The target is a DUF3168 domain-containing protein from Sphingobium, or possibly one domain of it. Its site is a β-sheet with an exposed edge strand and a face bearing both nonpolar and charged side chains.

Target sequence: MNGVAAVLQLLTTDDAVLALVAVDNIMAGVLPQGTQLPGIGVAPVSSVDLQFIPDEARRFTSDRVQATVMARTFPELQAILKAVKSAGDGKRPIVAGIDGVSVRTDGQGPWFMDEAAAIHIQPQDFRVTYTQDA

Starting minibinder: DPEEGRVDIKLSDEPPPRTYYIVPDEDGDDYSFTVYDDNGEVDVDDDVLDDIRDVYDFAKDQRQ

Backbone model:
């Protein structure tokens, strides 16, 4: 899913994010059990393709992408979320294989805890729009 | 022709992908649309409508 690649690229190249989260702890999908904290998992939520004409080579796509932040404390989580939100807000990265990439924030989900593991968790959603030729 | 002016939509939030089409009704700078599947006019969840609107707005802005 190209939206995940775009968001990963923004998060793994952002100085404020990398000051708080090791680049090896920012990954596609769900963070594995035992991942060192803090960490960020970047997962697809939905992807919608549009064609104006059947068999049109150009496709218009809007992806919703969720960056789930996991941290050992609530203040650490909040600091990371602020950096993550800024890293993906109103950006136009160049991403291999797709054109006209635009990324914006699309809301935050609720904070919650994995109480057994003492992990604070909160997602930041992004909307990614782009085109690609067939 | 009910298929004239249709815009094809593919939603890939879960397998298998769901296919729809919309028939936009343009009125100046505004528009409305009805969503269809293979069985005719269909009601979809609000979050699906939002996703369709987002991609259509994006595509309209790109089309010159």
């Amino acid at each position: 899913m190209n939206g995940v690649a775009a968001v990963l690229q923004l998060l793994t190249t952002d100085d404020a994010v990398l000051a708080l989260v090791a680049v090896d702890n920012i990954m596609a999908g769900v963070l594995p059990q035992g991942t060192q904290l803090p960490g960020i998992g970047v997962a697809p939520v939905s992807s919608v393709d549009l064609q104006f004409i059947p068999d049109e080579a150009r496709r218009f796509t809007s992806d919703r992408v969720q960056a789930t932040v996991m941290a050992r404390t609530f203040p650490e989580l909040q600091a990371i979320l602020k950096a993550v939100k800024s890293a993906g807000d109103g950006k136009r990265p160049i991403v291999a294989g797709i054109d006209g990439v635009s990324v914006r924030t699309d809301g935050q989900g609720p904070w919650f805890m994995d109480e057994a593991a003492a992990i604070h968790i909160q997602p930041q959603d992004f909307r990614v729009t782009y085109t690609q030729d067939a | 022709d009910p298929e004239e002016g249709r815009v094809d939509i593919k939603l890939s939030d879960e397998p298998p992908p769901r296919t729809y089409y919309i028939v936009p009704d343009e009125d100046g700078d505004d528009y409305s649309f009805t969503v269809y599947d293979d069985n005719g006019e269909v009601d979809v969840d609000d979050d699906v409508l939002d996703d369709i609107r987002d991609v259509y707005d994006f595509a309209k802005d790109q089309r010159q």

All structures and outcomes described here were computed, and none was measured. Below, the target's residues are marked as such, and all others belong to the binder.

In the starting design, the first strand paired with the target's edge. A helix lay across the sheet, placing V55, F58 and A59 around target F60, and D51 and D54 against target arginines. Each mutant was compared with the template, the best design up to that point.

V55Q+Y56F was predicted to bind far worse, and the model could not place it reliably. V55 had nestled among target V48, L50, F60, T61 and S62, with Y56 against target L50 and F52. Burying a polar amide in that largely nonpolar hollow was probably costly, although the lost tyrosine hydroxyl may also have mattered.

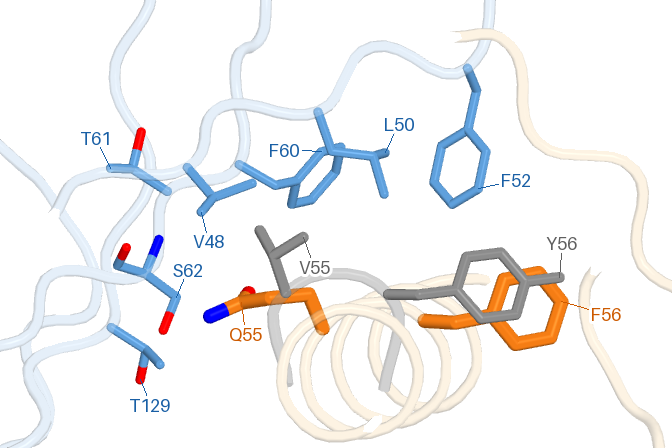
V55Q+Y56F laid onto the template's pose near target V48, L50, F52 and F60, with old side chains gray, new ones orange and target residues blue. Only one of the repeated predictions is pictured each time, with dashes for its possible hydrogen bonds; some don't hold up in repeat predictions, and the text doesn't count them.

V7L+L11K+F58E+Q62T was much less likely to bind, by the model, and had no dependable pose. F58 had covered target F60, T129, Y130 and T131. Replacing its ring with a charge was a plausible cause, but the other mutations were not ruled out.

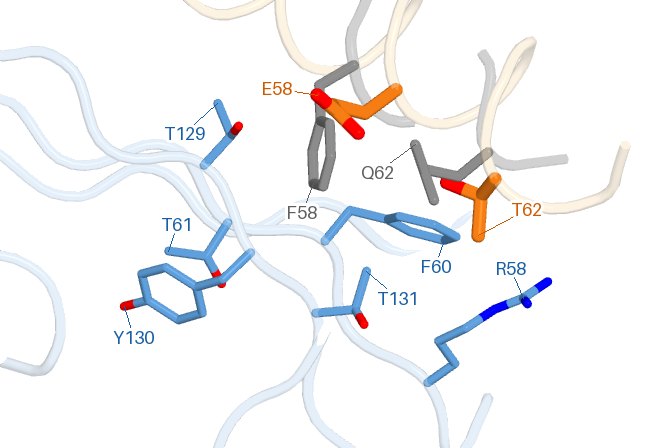
F58E+Q62T laid onto the template's pose near target F60 and T129–T131.

For R6Y+S12A+D54K+A59R, predicted binding was sharply reduced, leaving the pose uncertain. D54 had formed salt bridges with target R104 and R127, which would repel a lysine. Arginine may also have been too large for the space A59 occupied among target L50, F52 and F60.

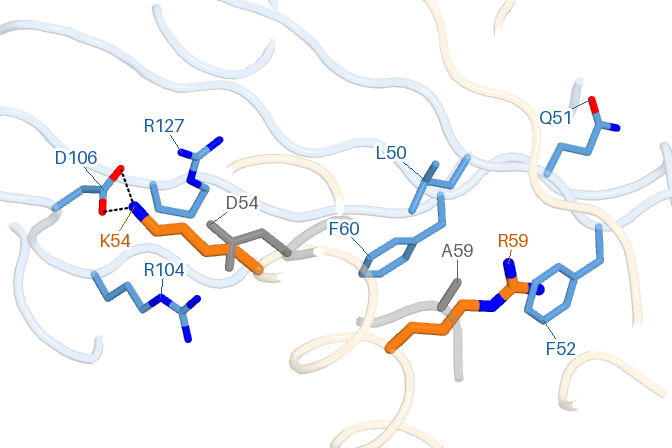
A59R+D54K with target L50, F52, F60, R104 and R127.

D8→T was predicted to bind better, and the strand shifted register. Position 8 now made its backbone hydrogen bond with target D49 instead of Q51, displacing K10. R6 took over target Q51, E4 paired with target I53, and E3 met target F52, while V7 and I9 left target F52 and L50, respectively. Threonine favors β-strands and removes a negative charge near target D49, which may explain the new alignment. This mutant became the template.

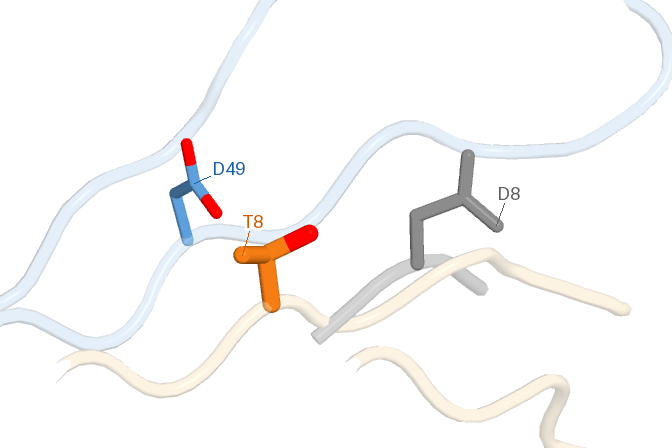
D8→T beside target D49, with the old binder laid onto the new pose.

With E4→V+D50→Y, predicted affinity was higher, and both mutations were kept. V4 preserved the backbone bond to target I53. Where D50 had made no lasting contact, Y50 rested on target D106 and hydrogen-bonded to it. D51 regained target S46 and R127, and D54 bonded to target S62, though Y56 left target L50. Either mutation could have supplied the gain.

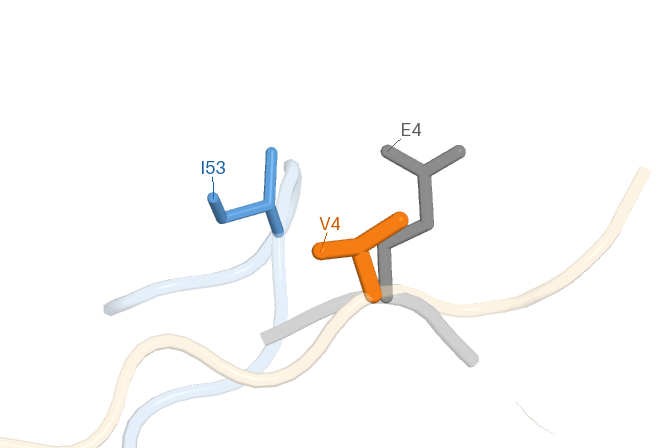
E4→V beside target I53.

V7L+I9V+L11R+Q62A was predicted to be advantageous and became the next template. The longer L7 reached target L50, which valine had only grazed, perhaps tightening the nonpolar packing. V9 still met target V48, A62 still met target F60, and position 11 remained peripheral. Y56 lost its contact with target F52.

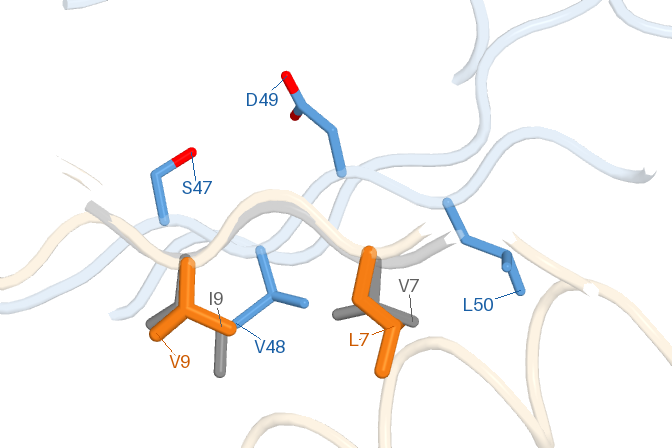
V7L+I9V alongside target S47–L50.

D1G+E3D left predicted binding unchanged, so the template stood. Position 1 had no persistent contact in either form, and the shorter D3 still lay against target F52.

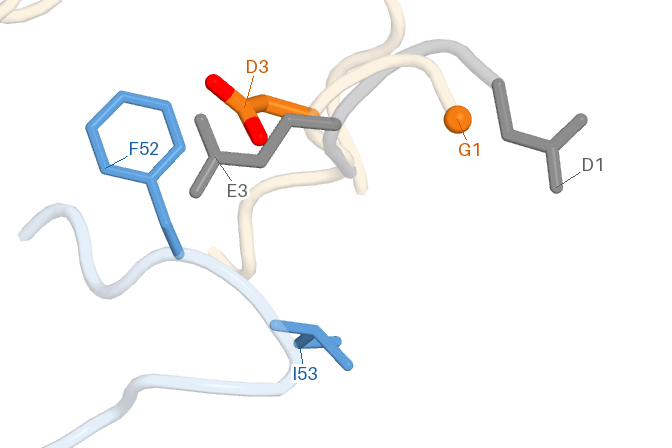
E3D+D1G near target F52 and I53.

R6M+S12A was predicted to be tolerated, without displacing the template. The salt bridge from R6 to target E56 disappeared, as did the serine's hydrogen bond to the backbone of target P44. Main-chain bonds to target Q51 and V45 survived, suggesting that strand pairing mattered more than these side chains.

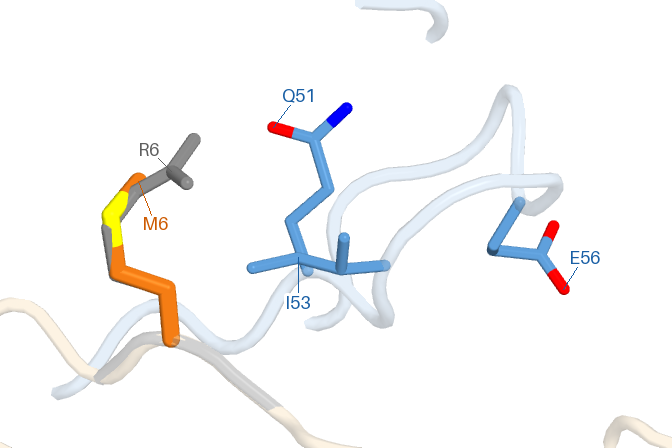
R6→M with target Q51, I53 and E56.

R6Y+V9Y+A62M+R63I was predicted to bind much worse. Y6 lost both the salt bridge and the backbone bond to target Q51, and I63 touched target F52 but no longer F60. E3 and Y50 also came away from the target. Added bulk may have disturbed the fit, though no single mutation could be blamed.

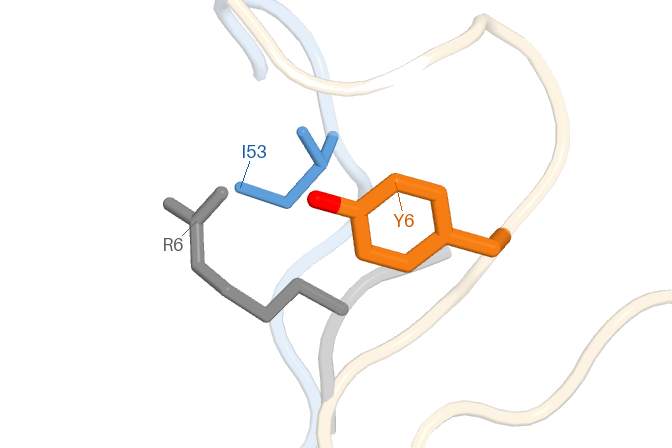
R6→Y near target I53, with the old binder laid onto the new pose.

Predicted affinity was far lower for Y56F+F58L. Position 56 hardly touched the target before or after. L58 retained target F60, Y130 and T131 but lost T129, while Y50 left target D106 and D54 no longer lay against target R127. Leucine probably covered this patch less well than a flat ring.

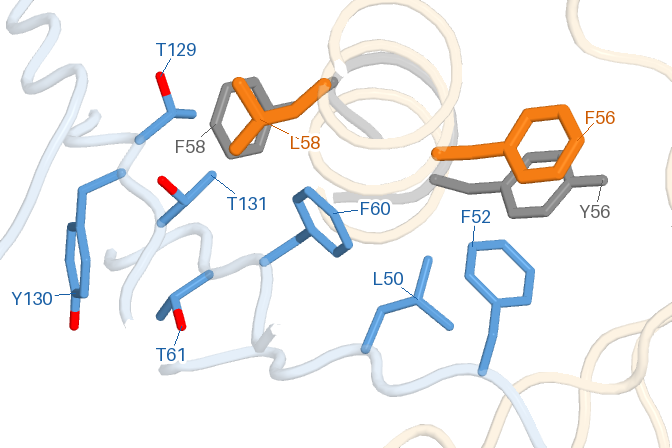
F58L+Y56F with target L50, F52, F60 and T129–T131.

V4L+D43T+Y50R+V55A was less likely to bind, by the model. L4 added side-chain contact with target I53, and position 43 stayed clear of the interface. R50 formed a salt bridge with target D106 but approached the like charges of target R64 and R127. A55 kept only target V48 of valine's partners, and D54 lost its bond to target S62. An underfilled hollow and charge repulsion were both plausible penalties.

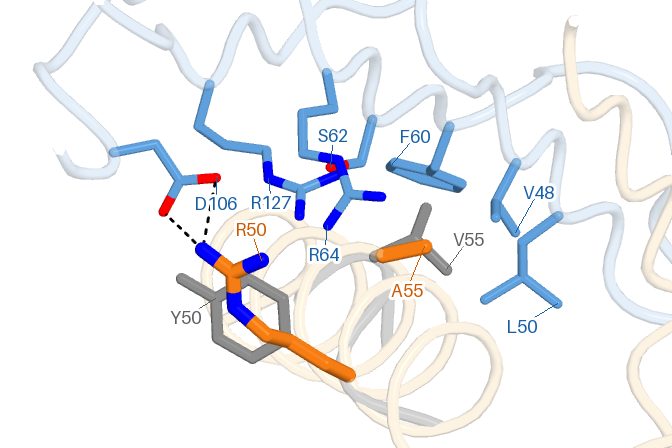
V55A+Y50R with target V48, L50, F60, R64, D106 and R127.

R11→W was predicted to be severely damaging, and no reliable complex emerged. Arginine had only brushed target V45 and S46, so its contacts did not explain the result. The rigid indole may have crowded the strand or upset the binder's own fold.

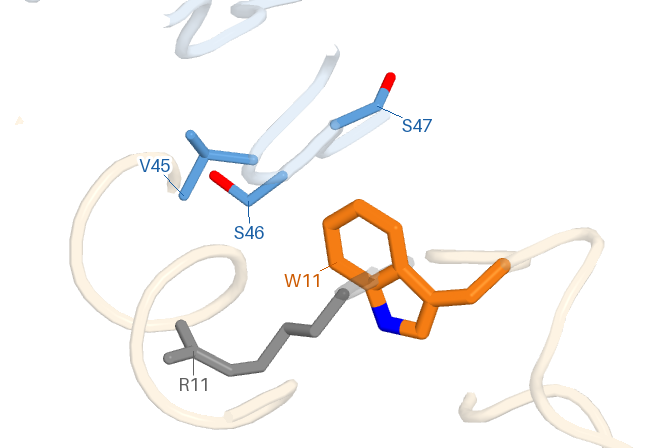
R11→W laid onto the template's pose near target V45–S47.

R6→K was predicted to bind about as well as the template, which was retained. Like methionine, lysine kept the backbone bond to target Q51 without a salt bridge to target E56.

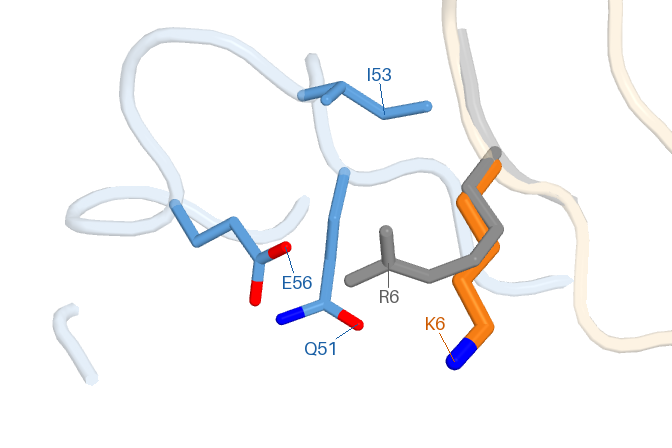
R6→K with target Q51, I53 and E56.

With R6E+A59L, predicted binding was greatly reduced and the pose could not be trusted. Glutamate may have been repelled by target E56, and leucine may have overfilled the space where A59 met target F52 and F60. Loss of the salt bridge alone was an unlikely cause, given the methionine and lysine mutants.

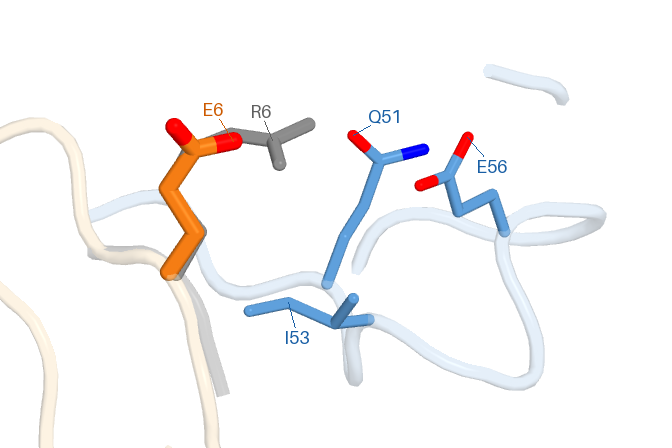
R6→E with target Q51, I53 and E56.

A62→V made no appreciable difference to predicted affinity and was not adopted. Both residues rested on target F60, so this position apparently had room for a small branched side chain.

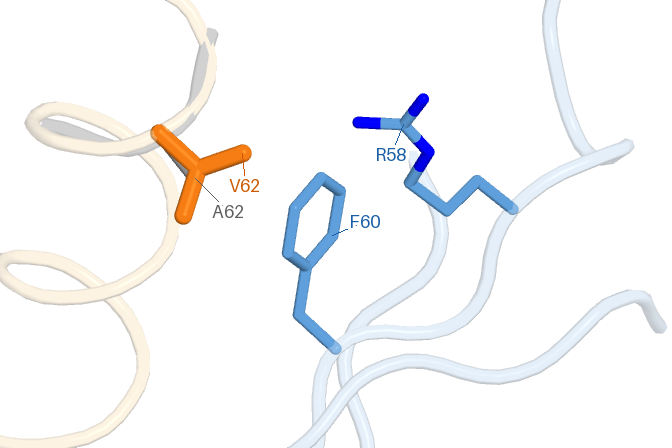
A62→V with target R58 and F60.

D51N+F58L was predicted to bind far worse. N51 traded the bond to target S46 and the salt bridge to target R127 for hydrogen bonds to target S62 and R127. L58 again lost target T129, Y50 left target D106, and V55 left target V48. The repeated loss with L58 cast suspicion on leucine, although it was never tested alone.

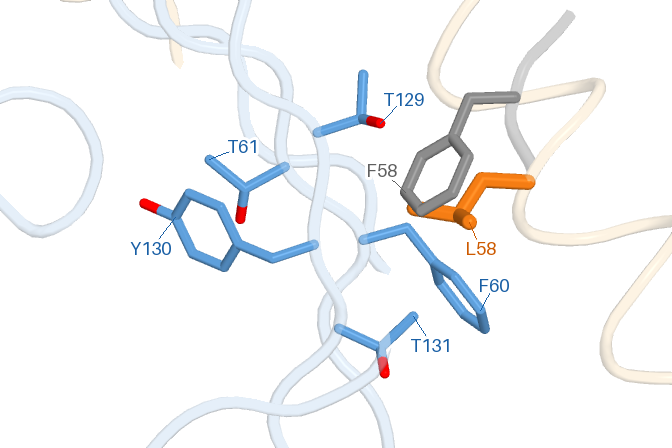
F58→L with target F60, T61 and T129–T131.

For Y50A+D54S, predicted binding was essentially unchanged, and the template stayed. A50 gave up target D106. S54 lost the salt bridges to target R104 and R127, yet still bonded to target S62 and lay against target R127. The lost contacts therefore seemed dispensable, perhaps because exposed polar groups interact nearly as well with water.

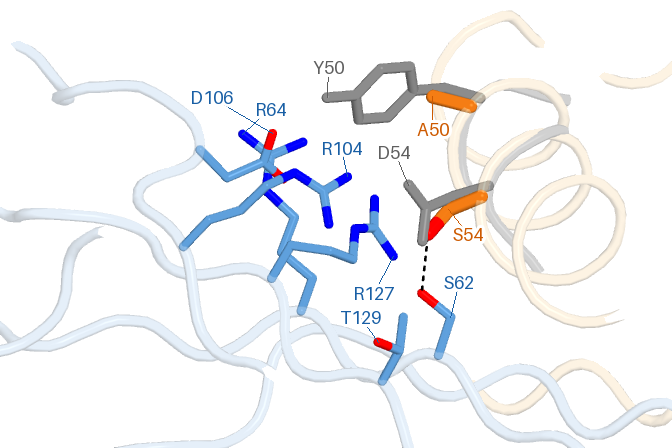
D54S+Y50A with target S62, R104, D106 and R127.

V55F+R63F was much less likely to bind, by the model, which found no convincing pose. Phenylalanine probably overfilled the hollow that valine had occupied, though replacing R63, which had lain on target F52 and F60, could have contributed.

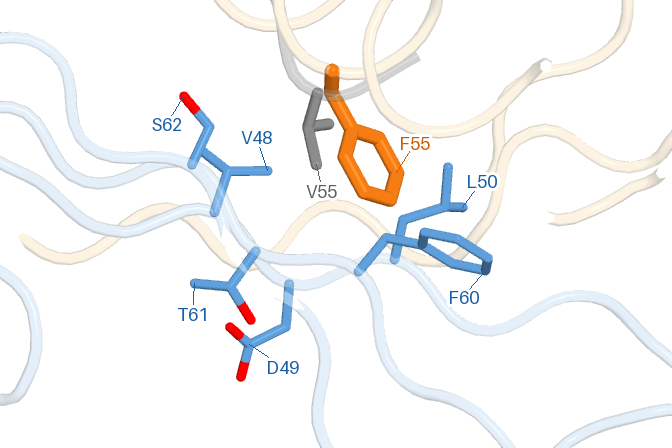
V55→F laid onto the template's pose near target V48, L50, F60 and S62.

The best design thus carried E4V+V7L+D8T+I9V+L11R+D50Y+Q62A. It was predicted to bind far better than the starting design, with a confidently modelled interface.

Final minibinder: DPEVGRLTVKRSDEPPPRTYYIVPDEDGDDYSFTVYDDNGEVDVDDDVLYDIRDVYDFAKDARQ

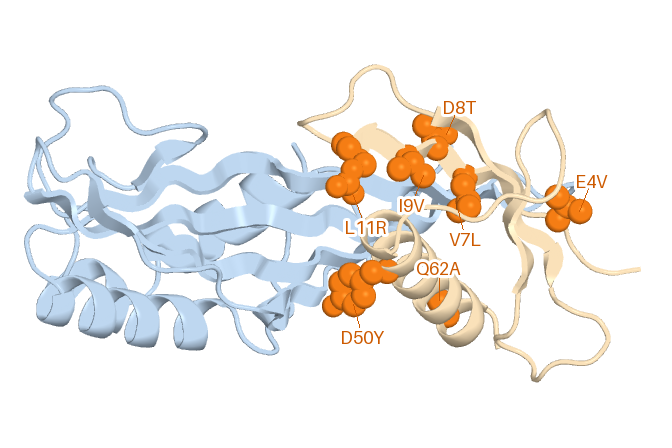
The final complex, with the target pale blue, the binder pale orange and side chains that differ from the start shown as orange spheres.

For this target, the predictions favored a strand paired along the edge from target V45 to I53, using the backbone of positions 4, 6, 8, 10 and 12. Threonine at 8 set the preferred register, with nonpolar L7 and V9 on target L50 and V48. Position 6 accepted arginine, lysine or methionine, whereas tyrosine and glutamate appeared only in mutants predicted to bind worse. Tryptophan at 11 was best avoided.

On the helix, the predictions favored close nonpolar packing around target F60: valine at 55, an aromatic ring at 58, alanine at 59 and a small residue at 62, with R63 lying across target F52 and F60. Every mutant altering 55, 58 or 59 had lower predicted affinity, although each carried other mutations. Beside the target's arginines, the favored pattern was aspartate at 51 and aspartate or serine at 54, avoiding positive charge at 50 and 54.